# Mutating a nanobody against a Halolactibacillus flavodoxin

The surface covered by this nanobody was a patch of loops on putative flavodoxin-1 from Halolactibacillus, where aromatic and other nonpolar side chains lay among polar groups. Every structure and outcome here came from computer prediction, with nothing measured at the bench.

Target sequence: MKACFVYTSLTGNTKAIIDMINQEMLSSGIETKVYKIKDLSYDTLTSYDYLIIGTYTFGNGVLPKEMRPLYDYFSRVNMPSLKTAIVGTGDRFYPYFCGAVDQLVEPLKQHTDLRVTMKVELYPEEKDKVKIPRLIHSLTK

Starting nanobody: EVQLVESGGGLVQAGESLRLSCAASGSTSSIIIEGWYRQPPGKQREGVAAILSGGRLHYAESVKGRFAISKANAKNTVYLQMNSLRPEDTAVYYCKVEAEDGVYWGQGTQVTVSS

Folding the sequences together gives this model.
């Protein structure tokens, strides 16, 4: 079983949660590859069983510009056997907490096997870390 | 790239006012959101006020009615007017900008409110 992680991170919060999930999947015997979104080759996604997407949100609930091509790709490409997870970081100070996650749900729910979403406030804390085994179970079951 | 410089911090008595300034330079046309955050002693950095895309103003509940954020577009400068200051407003205040290419922070300015 092989997993692709793709992420974008400005302040390190998204990278931190992605790295924690990656370590747990590796410990479970799943092979993983990790890419920054700008380095992803979309045509290679057919070789993976799982895709984990990590994104931050702009303060006004907006999907990062570099995530728009992924949104557009899954708005037009069907991969119903690809099991997906969306993980997002955000700042509850703003009115639309983790709005980028909610925007990505639409194309992934329609065009992949979307299994789980996870929203993290700022840097991952112990309350976020304890959810990781459940996220992996939901993704892989 | 955007550079941010805060000014206007200092030591004041409770009930007094301060006005913070944040001058932006560099690629300022890519700025989407401007705001102020603060870090109280021994606590995590927290949001205070922001000018959202479209010009809407947003405030933390603890500062509503006392603080006002504004911007002078011709000067690329964002202000935080802080009225009715309390000892719990003591913090390092940071200007923050969200631009198309990243998030930028100033170096911070200390505000100390004595009782």
């Amino acid at each position: 079983m092989k997993a692709c992680f793709v992420y974008t991170s400005l302040t390190g919060n998204t990278k931190a949660i992605i790295d924690m999930i990656n370590q747990e999947m590796l410990s479970s015997g799943i092979e993983t590859k990790v890419y920054k979104i700008k380095d992803l080759s979309y045509d290679t996604l057919t070789s993976y069983d799982y895709l984990i997407i990590g994104t931050y949100t702009f303060g006004n609930g907006v999907l990062p510009k570099e995530m728009r091509p992924l949104y557009d790709y899954f708005s037009r490409v069907n991969m119903p056997s690809l099991k997906t997870a969306i993980v997002g970081t955000g700042d509850r100070f703003y009115p639309y907490f983790c709005g980028a996650v909610d925007q990505l749900v639409e194309p992934l729910k329609q065009h992949t096997d979307l299994r789980v979403t996870m929203k993290v406030e700022l840097y991952p804390e112990e309350k976020d870390k304890v959810k990781i085994p459940r996220l992996i179970h939901s993704l892989t079951k | 790239e955007v550079q941010l410089v805060e000014s206007g911090g200092g030591l004041v008595q409770a009930g007094e006012s301060l006005r913070l300034s944040c001058a932006a330079s560099g690629s300022t046309s890519s700025i989407i959101i401007e705001g102020w955050y603060r870090q109280p002693p021994g606590k995590q950095r927290e949001g205070v006020a922001a000018i959202l895309s479209g010009g809407r103003l947003h405030y933390a509940e603890s500062v509503k009615g006392r603080f006002a954020i504004s911007k002078a577009n011709a000067k690329n400068t964002v202000y935080l007017q802080m009225n009715s200051l309390r000892p719990e407003d003591t913090a390092v205040y940071y200007c923050k900008v969200e631009a198309e290419d990243g998030v930028y922070w100033g170096q911070g300015t200390q505000v100390t409110v004595s009782s």

Numbering runs sequentially along each chain rather than following an antibody scheme. The patch comprised target L10 and T11, F58 through N60, and D91 with F93 through P95. Each trial mutated the working design, the best nanobody so far, and was compared with it.

## Trial 1: R56N/K96S

Binder R56 in CDR2 had no steady target contact, and K96 in CDR3 only grazed target Y94. The calculation was indifferent to the pair, so the working design stayed. Neither new residue made a steady contact. Binder E98 lost its hydrogen bond to target Y94 while binder E100 gained a salt bridge to target K65, changes that may have offset each other.

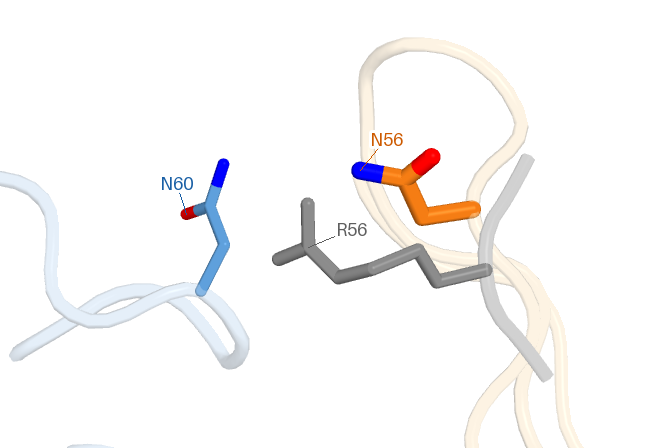
R56N near target N60, with the old side chain gray, the new one orange and the target blue. Throughout, dashed lines are the polar contacts of just the one model drawn; the text counts only contacts that most of the models share.

## Trial 2: A50L

Binder A50 in CDR2 packed against target F93. The calculation favored leucine, which entered the working design. It reached target Y94 as well as F93, suggesting that the longer nonpolar side chain filled space beside the rings. Elsewhere, binder I32 and Y37 gained packing on target F58 and F93 respectively, while binder L52, S53 and V103 each gave up an interaction.

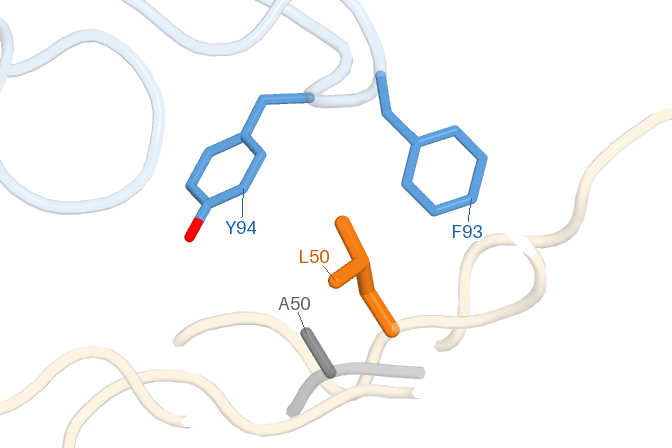
A50L with target F93 and Y94.

## Trial 3: E100D/D101R

In CDR3, binder E100 brushed target F58 and D101 brushed target L10. This pair was strongly disfavored and dropped. No reliable binding arrangement was predicted, and such light original contacts did not explain why.

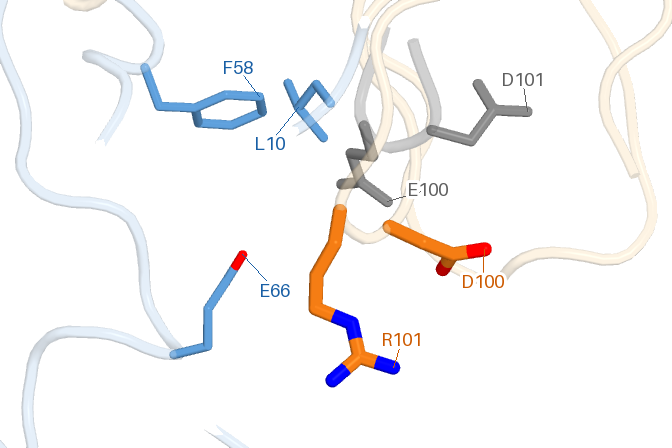
E100D/D101R with target L10, F58 and E66.

## Trial 4: Y59S

Binder Y59 in CDR2 lay at the fringe of target F93. Serine made no appreciable difference to the calculation and was not kept. It grazed F93 just as tyrosine had, so the ring probably contributed little there.

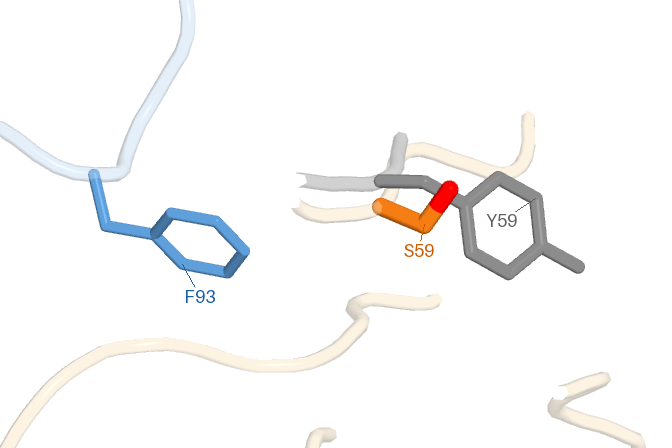
Y59S beside target F93.

## Trial 5: Y59G

The same binder tyrosine, lightly touching target F93, became glycine. The calculation disfavored this, and tyrosine stayed. The contact was unchanged. Since serine had been tolerated, glycine's backbone flexibility was a likelier cause than loss of the ring.

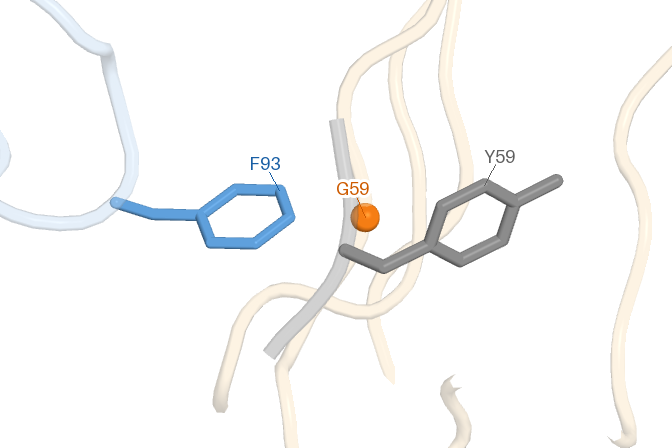
Y59G beside target F93.

## Trial 6: I33F/R56F/E98M/A99V

Binder I33 in CDR1 packed against target G59 and Y94, and E98 hydrogen-bonded to the G59 backbone and to Y94. Binder R56 skimmed target P95 and Y96, while A99 had no steady contact. Strongly disfavored by the calculation, the set was discarded. The complex could not be modelled with confidence. Methionine cannot reproduce glutamate's hydrogen bonds, and phenylalanine may have crowded position 33, but no mutation was isolated.

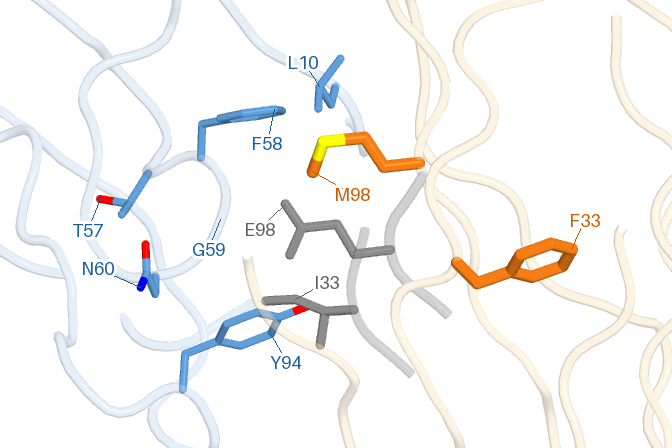
E98M and I33F with target L10, T57, F58, G59, N60 and Y94.

## Trial 7: I33V/G54E/E100P/D101T

Binder I33 rested on target G59 and Y94, G54 in CDR2 had no steady contact, and E100 and D101 grazed target F58 and L10 respectively. The calculation favored the combination, and all four were carried forward. Binder V33 kept the same partners, E54 hydrogen-bonded to target N60, P100 packed against target F58, and T101 still only grazed target L10. The new hydrogen bond and proline's nonpolar ring were both plausible contributors, though credit could not be divided.

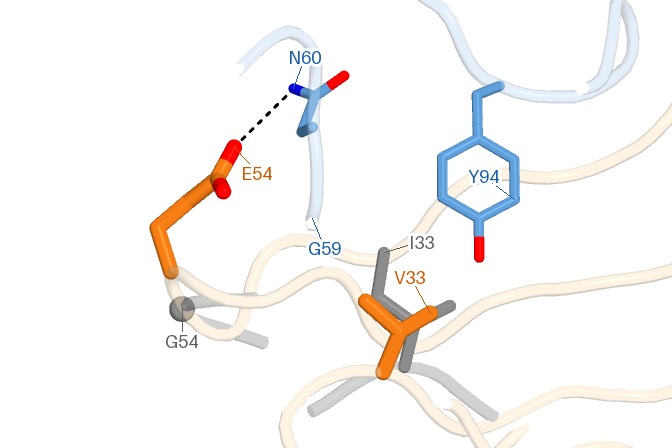
I33V and G54E with target G59, N60 and Y94.

## Trial 8: L50A/V103I

Binder L50 packed against target F93 and Y94, and V103 in CDR3 against target T11. This pair was favored and joined the working design, undoing the earlier A50L. Alanine kept only F93, while isoleucine spanned target L10 and T11.

Binder V33 gained packing on target N60, and target Y94 gained a hydrogen bond from binder Y37 and packing from binder L52. Binder Y37 and P100 lost packing on target F93 and F58 respectively, and binder K96 lost a hydrogen bond to target Y94. Isoleucine's extra reach may have helped, or alanine may have let its neighbors settle. Because leucine had been favored earlier, alanine could not be called better in itself.

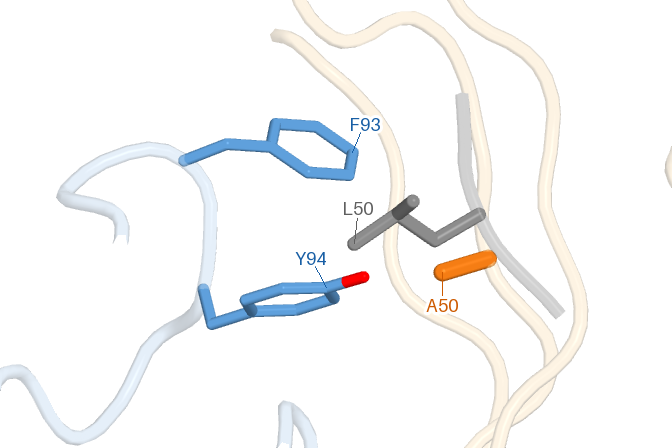
L50A with target F93 and Y94.

## Trial 9: K96W

Binder K96 now formed a salt bridge with target D91. Tryptophan was strongly disfavored and left out. No convincing complex emerged. Serine had been tolerated in trial 1, before this bridge existed, so the cause could have been tryptophan's bulk, the lost charge pair, or both.

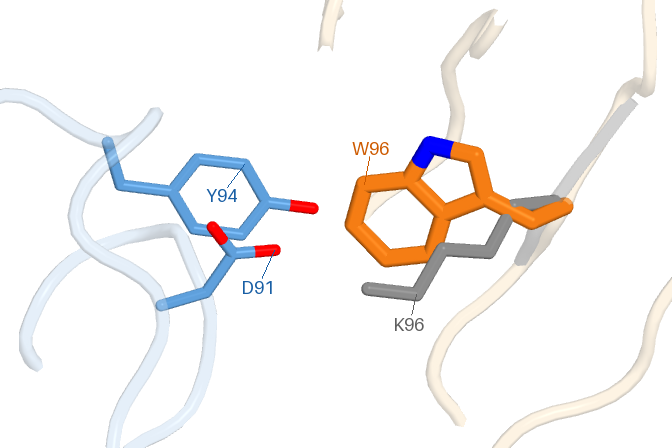
K96W laid onto the earlier design's pose, with target D91 and Y94.

## Trial 10: I32T/I103L

Binder I32 in CDR1 packed against target F58, and I103 against target L10 and T11. The calculation strongly disfavored the pair, so both isoleucines stayed. The variant's placement was uncertain. Threonine offers an aromatic ring less nonpolar surface, and leucine branches differently from isoleucine; either could have spoiled the fit.

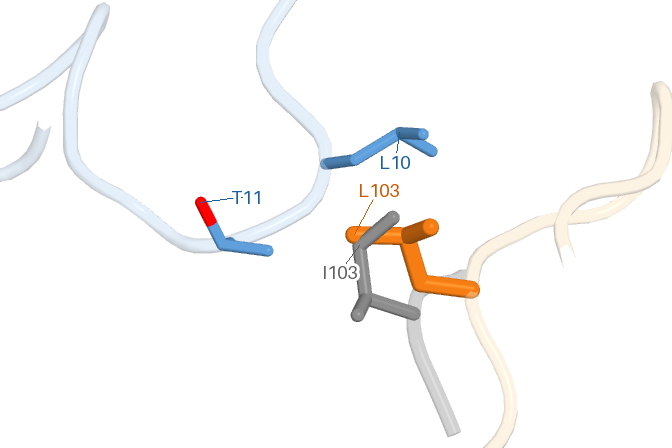
I103L with target L10 and T11.

## Trial 11: I32K/A50K/S53Y/A99T

Binder I32 and A50 lay against target F58 and F93 respectively. Binder S53 had no steady contact, and A99 skimmed target L10 and F58. Together the mutations were heavily disfavored, and none was kept. The prediction gave no dependable pose, perhaps because charged lysines had replaced nonpolar side chains against aromatic rings.

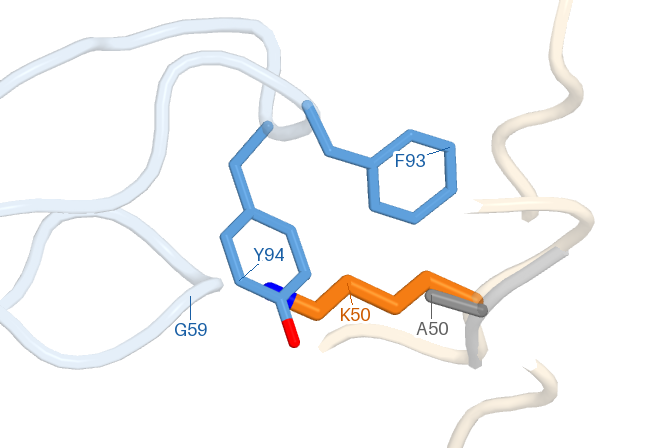
A50K laid onto the earlier design's pose, with target G59, F93 and Y94.

## Trial 12: V33A/Y59K

Binder V33 packed against target G59, N60 and Y94, while Y59 grazed target F93. The calculation strongly disfavored this variant, leaving the working design unchanged. Alanine barely reached Y94, and lysine still grazed F93. Binder L52 lost packing on target P95, though binder Y37 gained it on target F93. Alanine was probably too small to fill valine's space, but lysine may have shared the blame.

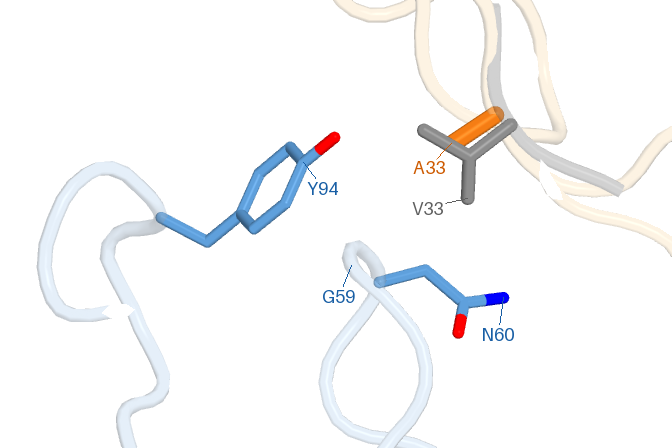
V33A with target G59, N60 and Y94.

## Trial 13: S53N/G102P

Binder S53 in CDR2 had no steady contact, and G102 in CDR3 just touched target L10. The pair was strongly disfavored and set aside. The nanobody could not be placed reliably. The original contacts offered no explanation, but proline may have forbidden a backbone shape that glycine allowed.

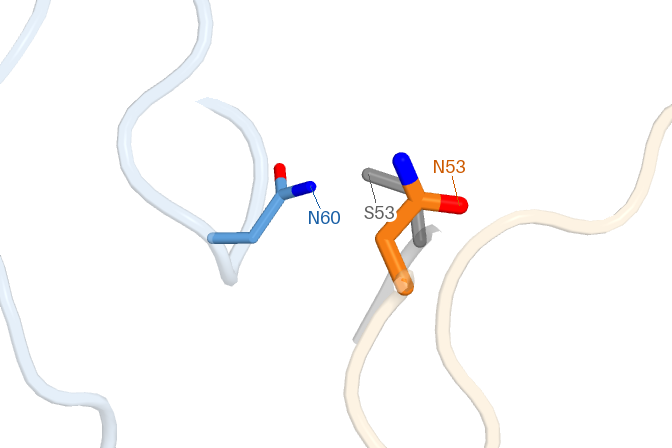
S53N near target N60.

## Trial 14: L52I/G102V

Binder L52 in CDR2 packed against target N60, Y94 and P95, and G102 brushed target L10. These mutations were sharply disfavored by the calculation and not retained. Both positions kept their contacts, and binder R56 gained a hydrogen bond to target Y96. However, binder K96 lost its salt bridge to target D91, and binder E98 lost its hydrogen bond and packing with target Y94. Those losses suggested a shift in CDR3.

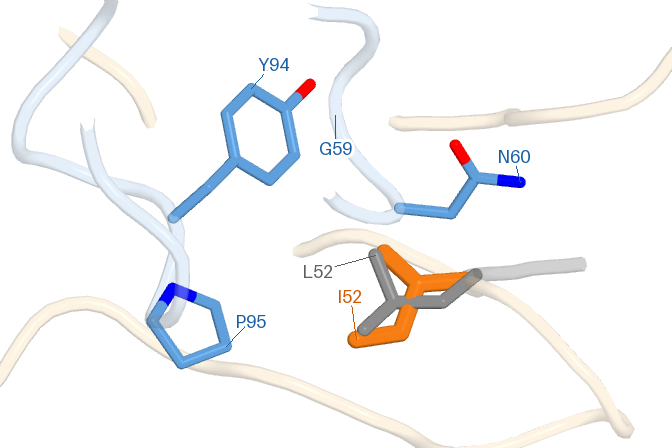
L52I with target G59, N60, Y94 and P95.

## Trial 15: Y59S/K96V/P100S/I103L

Binder K96 paired with target D91, and I103 packed against target L10 and T11. Binder Y59 grazed target F93, and P100 grazed target L10 and F58. The calculation strongly disfavored the set, which was dropped. No trustworthy arrangement was found. Y59S had been neutral alone, so suspicion fell on CDR3, where valine could not form the salt bridge and I103L recurred from trial 10.

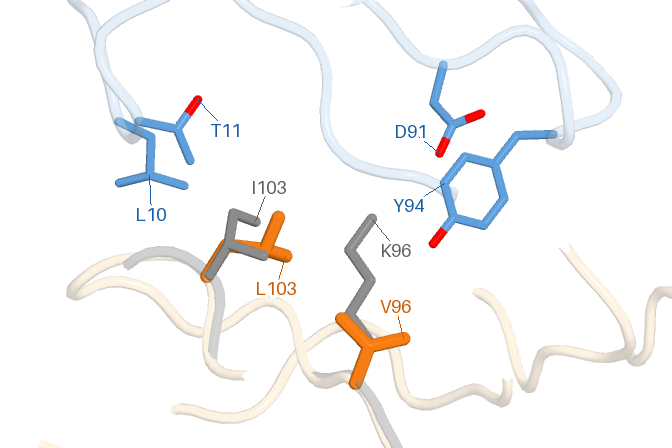
I103L and K96V laid onto the earlier design's pose, with target L10, T11, D91 and Y94.

## Trial 16: S53G/E98I

Binder S53 lacked a steady contact, whereas E98 packed against target F58 and Y94 and hydrogen-bonded to Y94 and the G59 backbone. The variant was strongly disfavored and discarded. Its pose was unresolved. As in trial 6, a nonpolar side chain had replaced glutamate's hydrogen-bond acceptors, a likely cause although never tested alone.

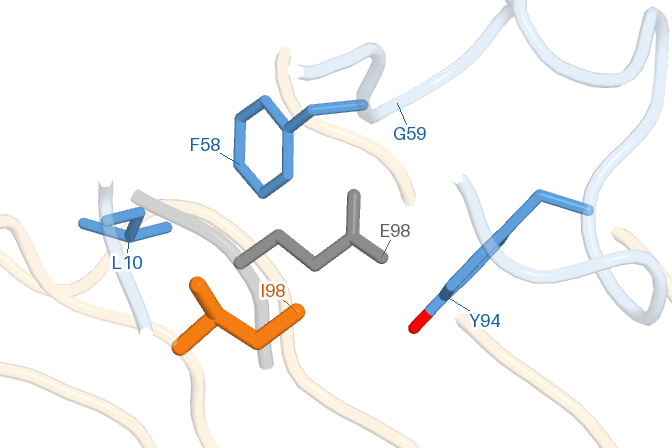
E98I with target L10, F58, G59 and Y94.

## Trial 17: G102Q

Binder G102 made only a glancing contact with target L10. Glutamine was strongly disfavored by the calculation, so glycine remained. The glancing contact persisted, but the changes of trial 14 returned: binder R56 bonded to target Y96, while binder K96 and E98 lost the same interactions with target D91 and Y94. This single mutation suggested that glycine allowed the CDR3 shape that positioned those residues, which would also fit the valine and proline results.

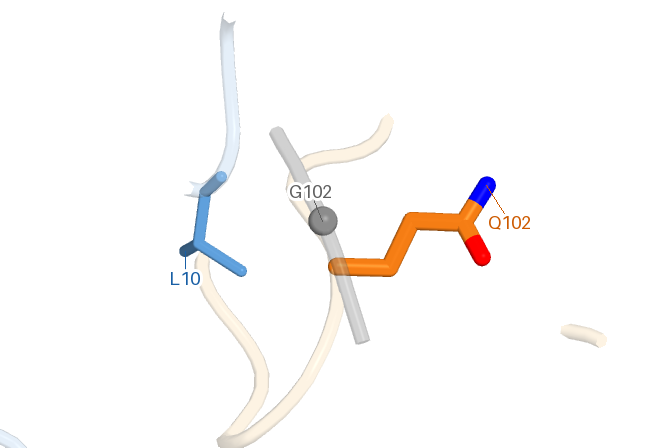
G102Q beside target L10.

## Trial 18: I32N/A50F/G102M/I103N

Binder I32 packed against target F58, A50 against target F93, and I103 against target L10 and T11, while G102 brushed L10. The calculation strongly disfavored the combination, and it was not adopted. The predicted complex was too uncertain to interpret. Losing the glycine might have sufficed, and polar asparagines were also unlikely to replace isoleucine's packing.

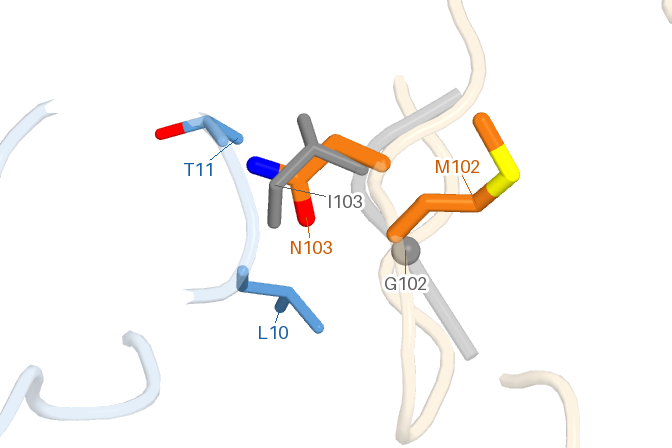
I103N and G102M laid onto the earlier design's pose, with target L10 and T11.

## The final design

The best design overall came from trial 8 and carried I33V/G54E/E100P/D101T/V103I. The calculation favored it strongly over the start, although its predicted interface was only moderately confident.

Final nanobody: EVQLVESGGGLVQAGESLRLSCAASGSTSSIIVEGWYRQPPGKQREGVAAILSEGRLHYAESVKGRFAISKANAKNTVYLQMNSLRPEDTAVYYCKVEAPTGIYWGQGTQVTVSS

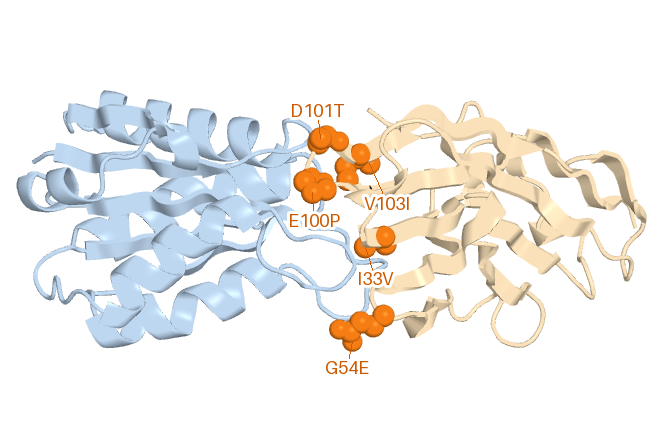
The whole final complex, with the target pale blue, the binder pale orange and side chains that differ from the start as orange spheres.

## What this target wants from a binder

The predictions favored a polar center. Binder E98 hydrogen-bonded to target Y94 and the G59 backbone, framework Y37 bonded to target D91 and Y94, and binder K96 paired with target D91. Binder H58 added a hydrogen bond to the target F93 backbone and packed against F93 and P95. Y37 and H58 were never mutated, so their roles rested on modelled contacts alone.

Around that center, the predictions favored aliphatic side chains: binder I32 on target F58, valine or isoleucine at 33 against target G59 and Y94, L52 on target N60, Y94 and P95, and I103 on target L10 and T11. Binder position 50, facing target F93, took alanine or leucine depending on its surroundings. Glycine was preferred at 102 despite hardly touching the target.

The clearest things to avoid, each disfavored alone, were tryptophan at binder position 96, glutamine at 102 and, less severely, glycine at 59. Evidence from combined mutations also argued against nonpolar residues at 98, polar or charged ones at 32, alanine or phenylalanine at 33, and leucine at 103.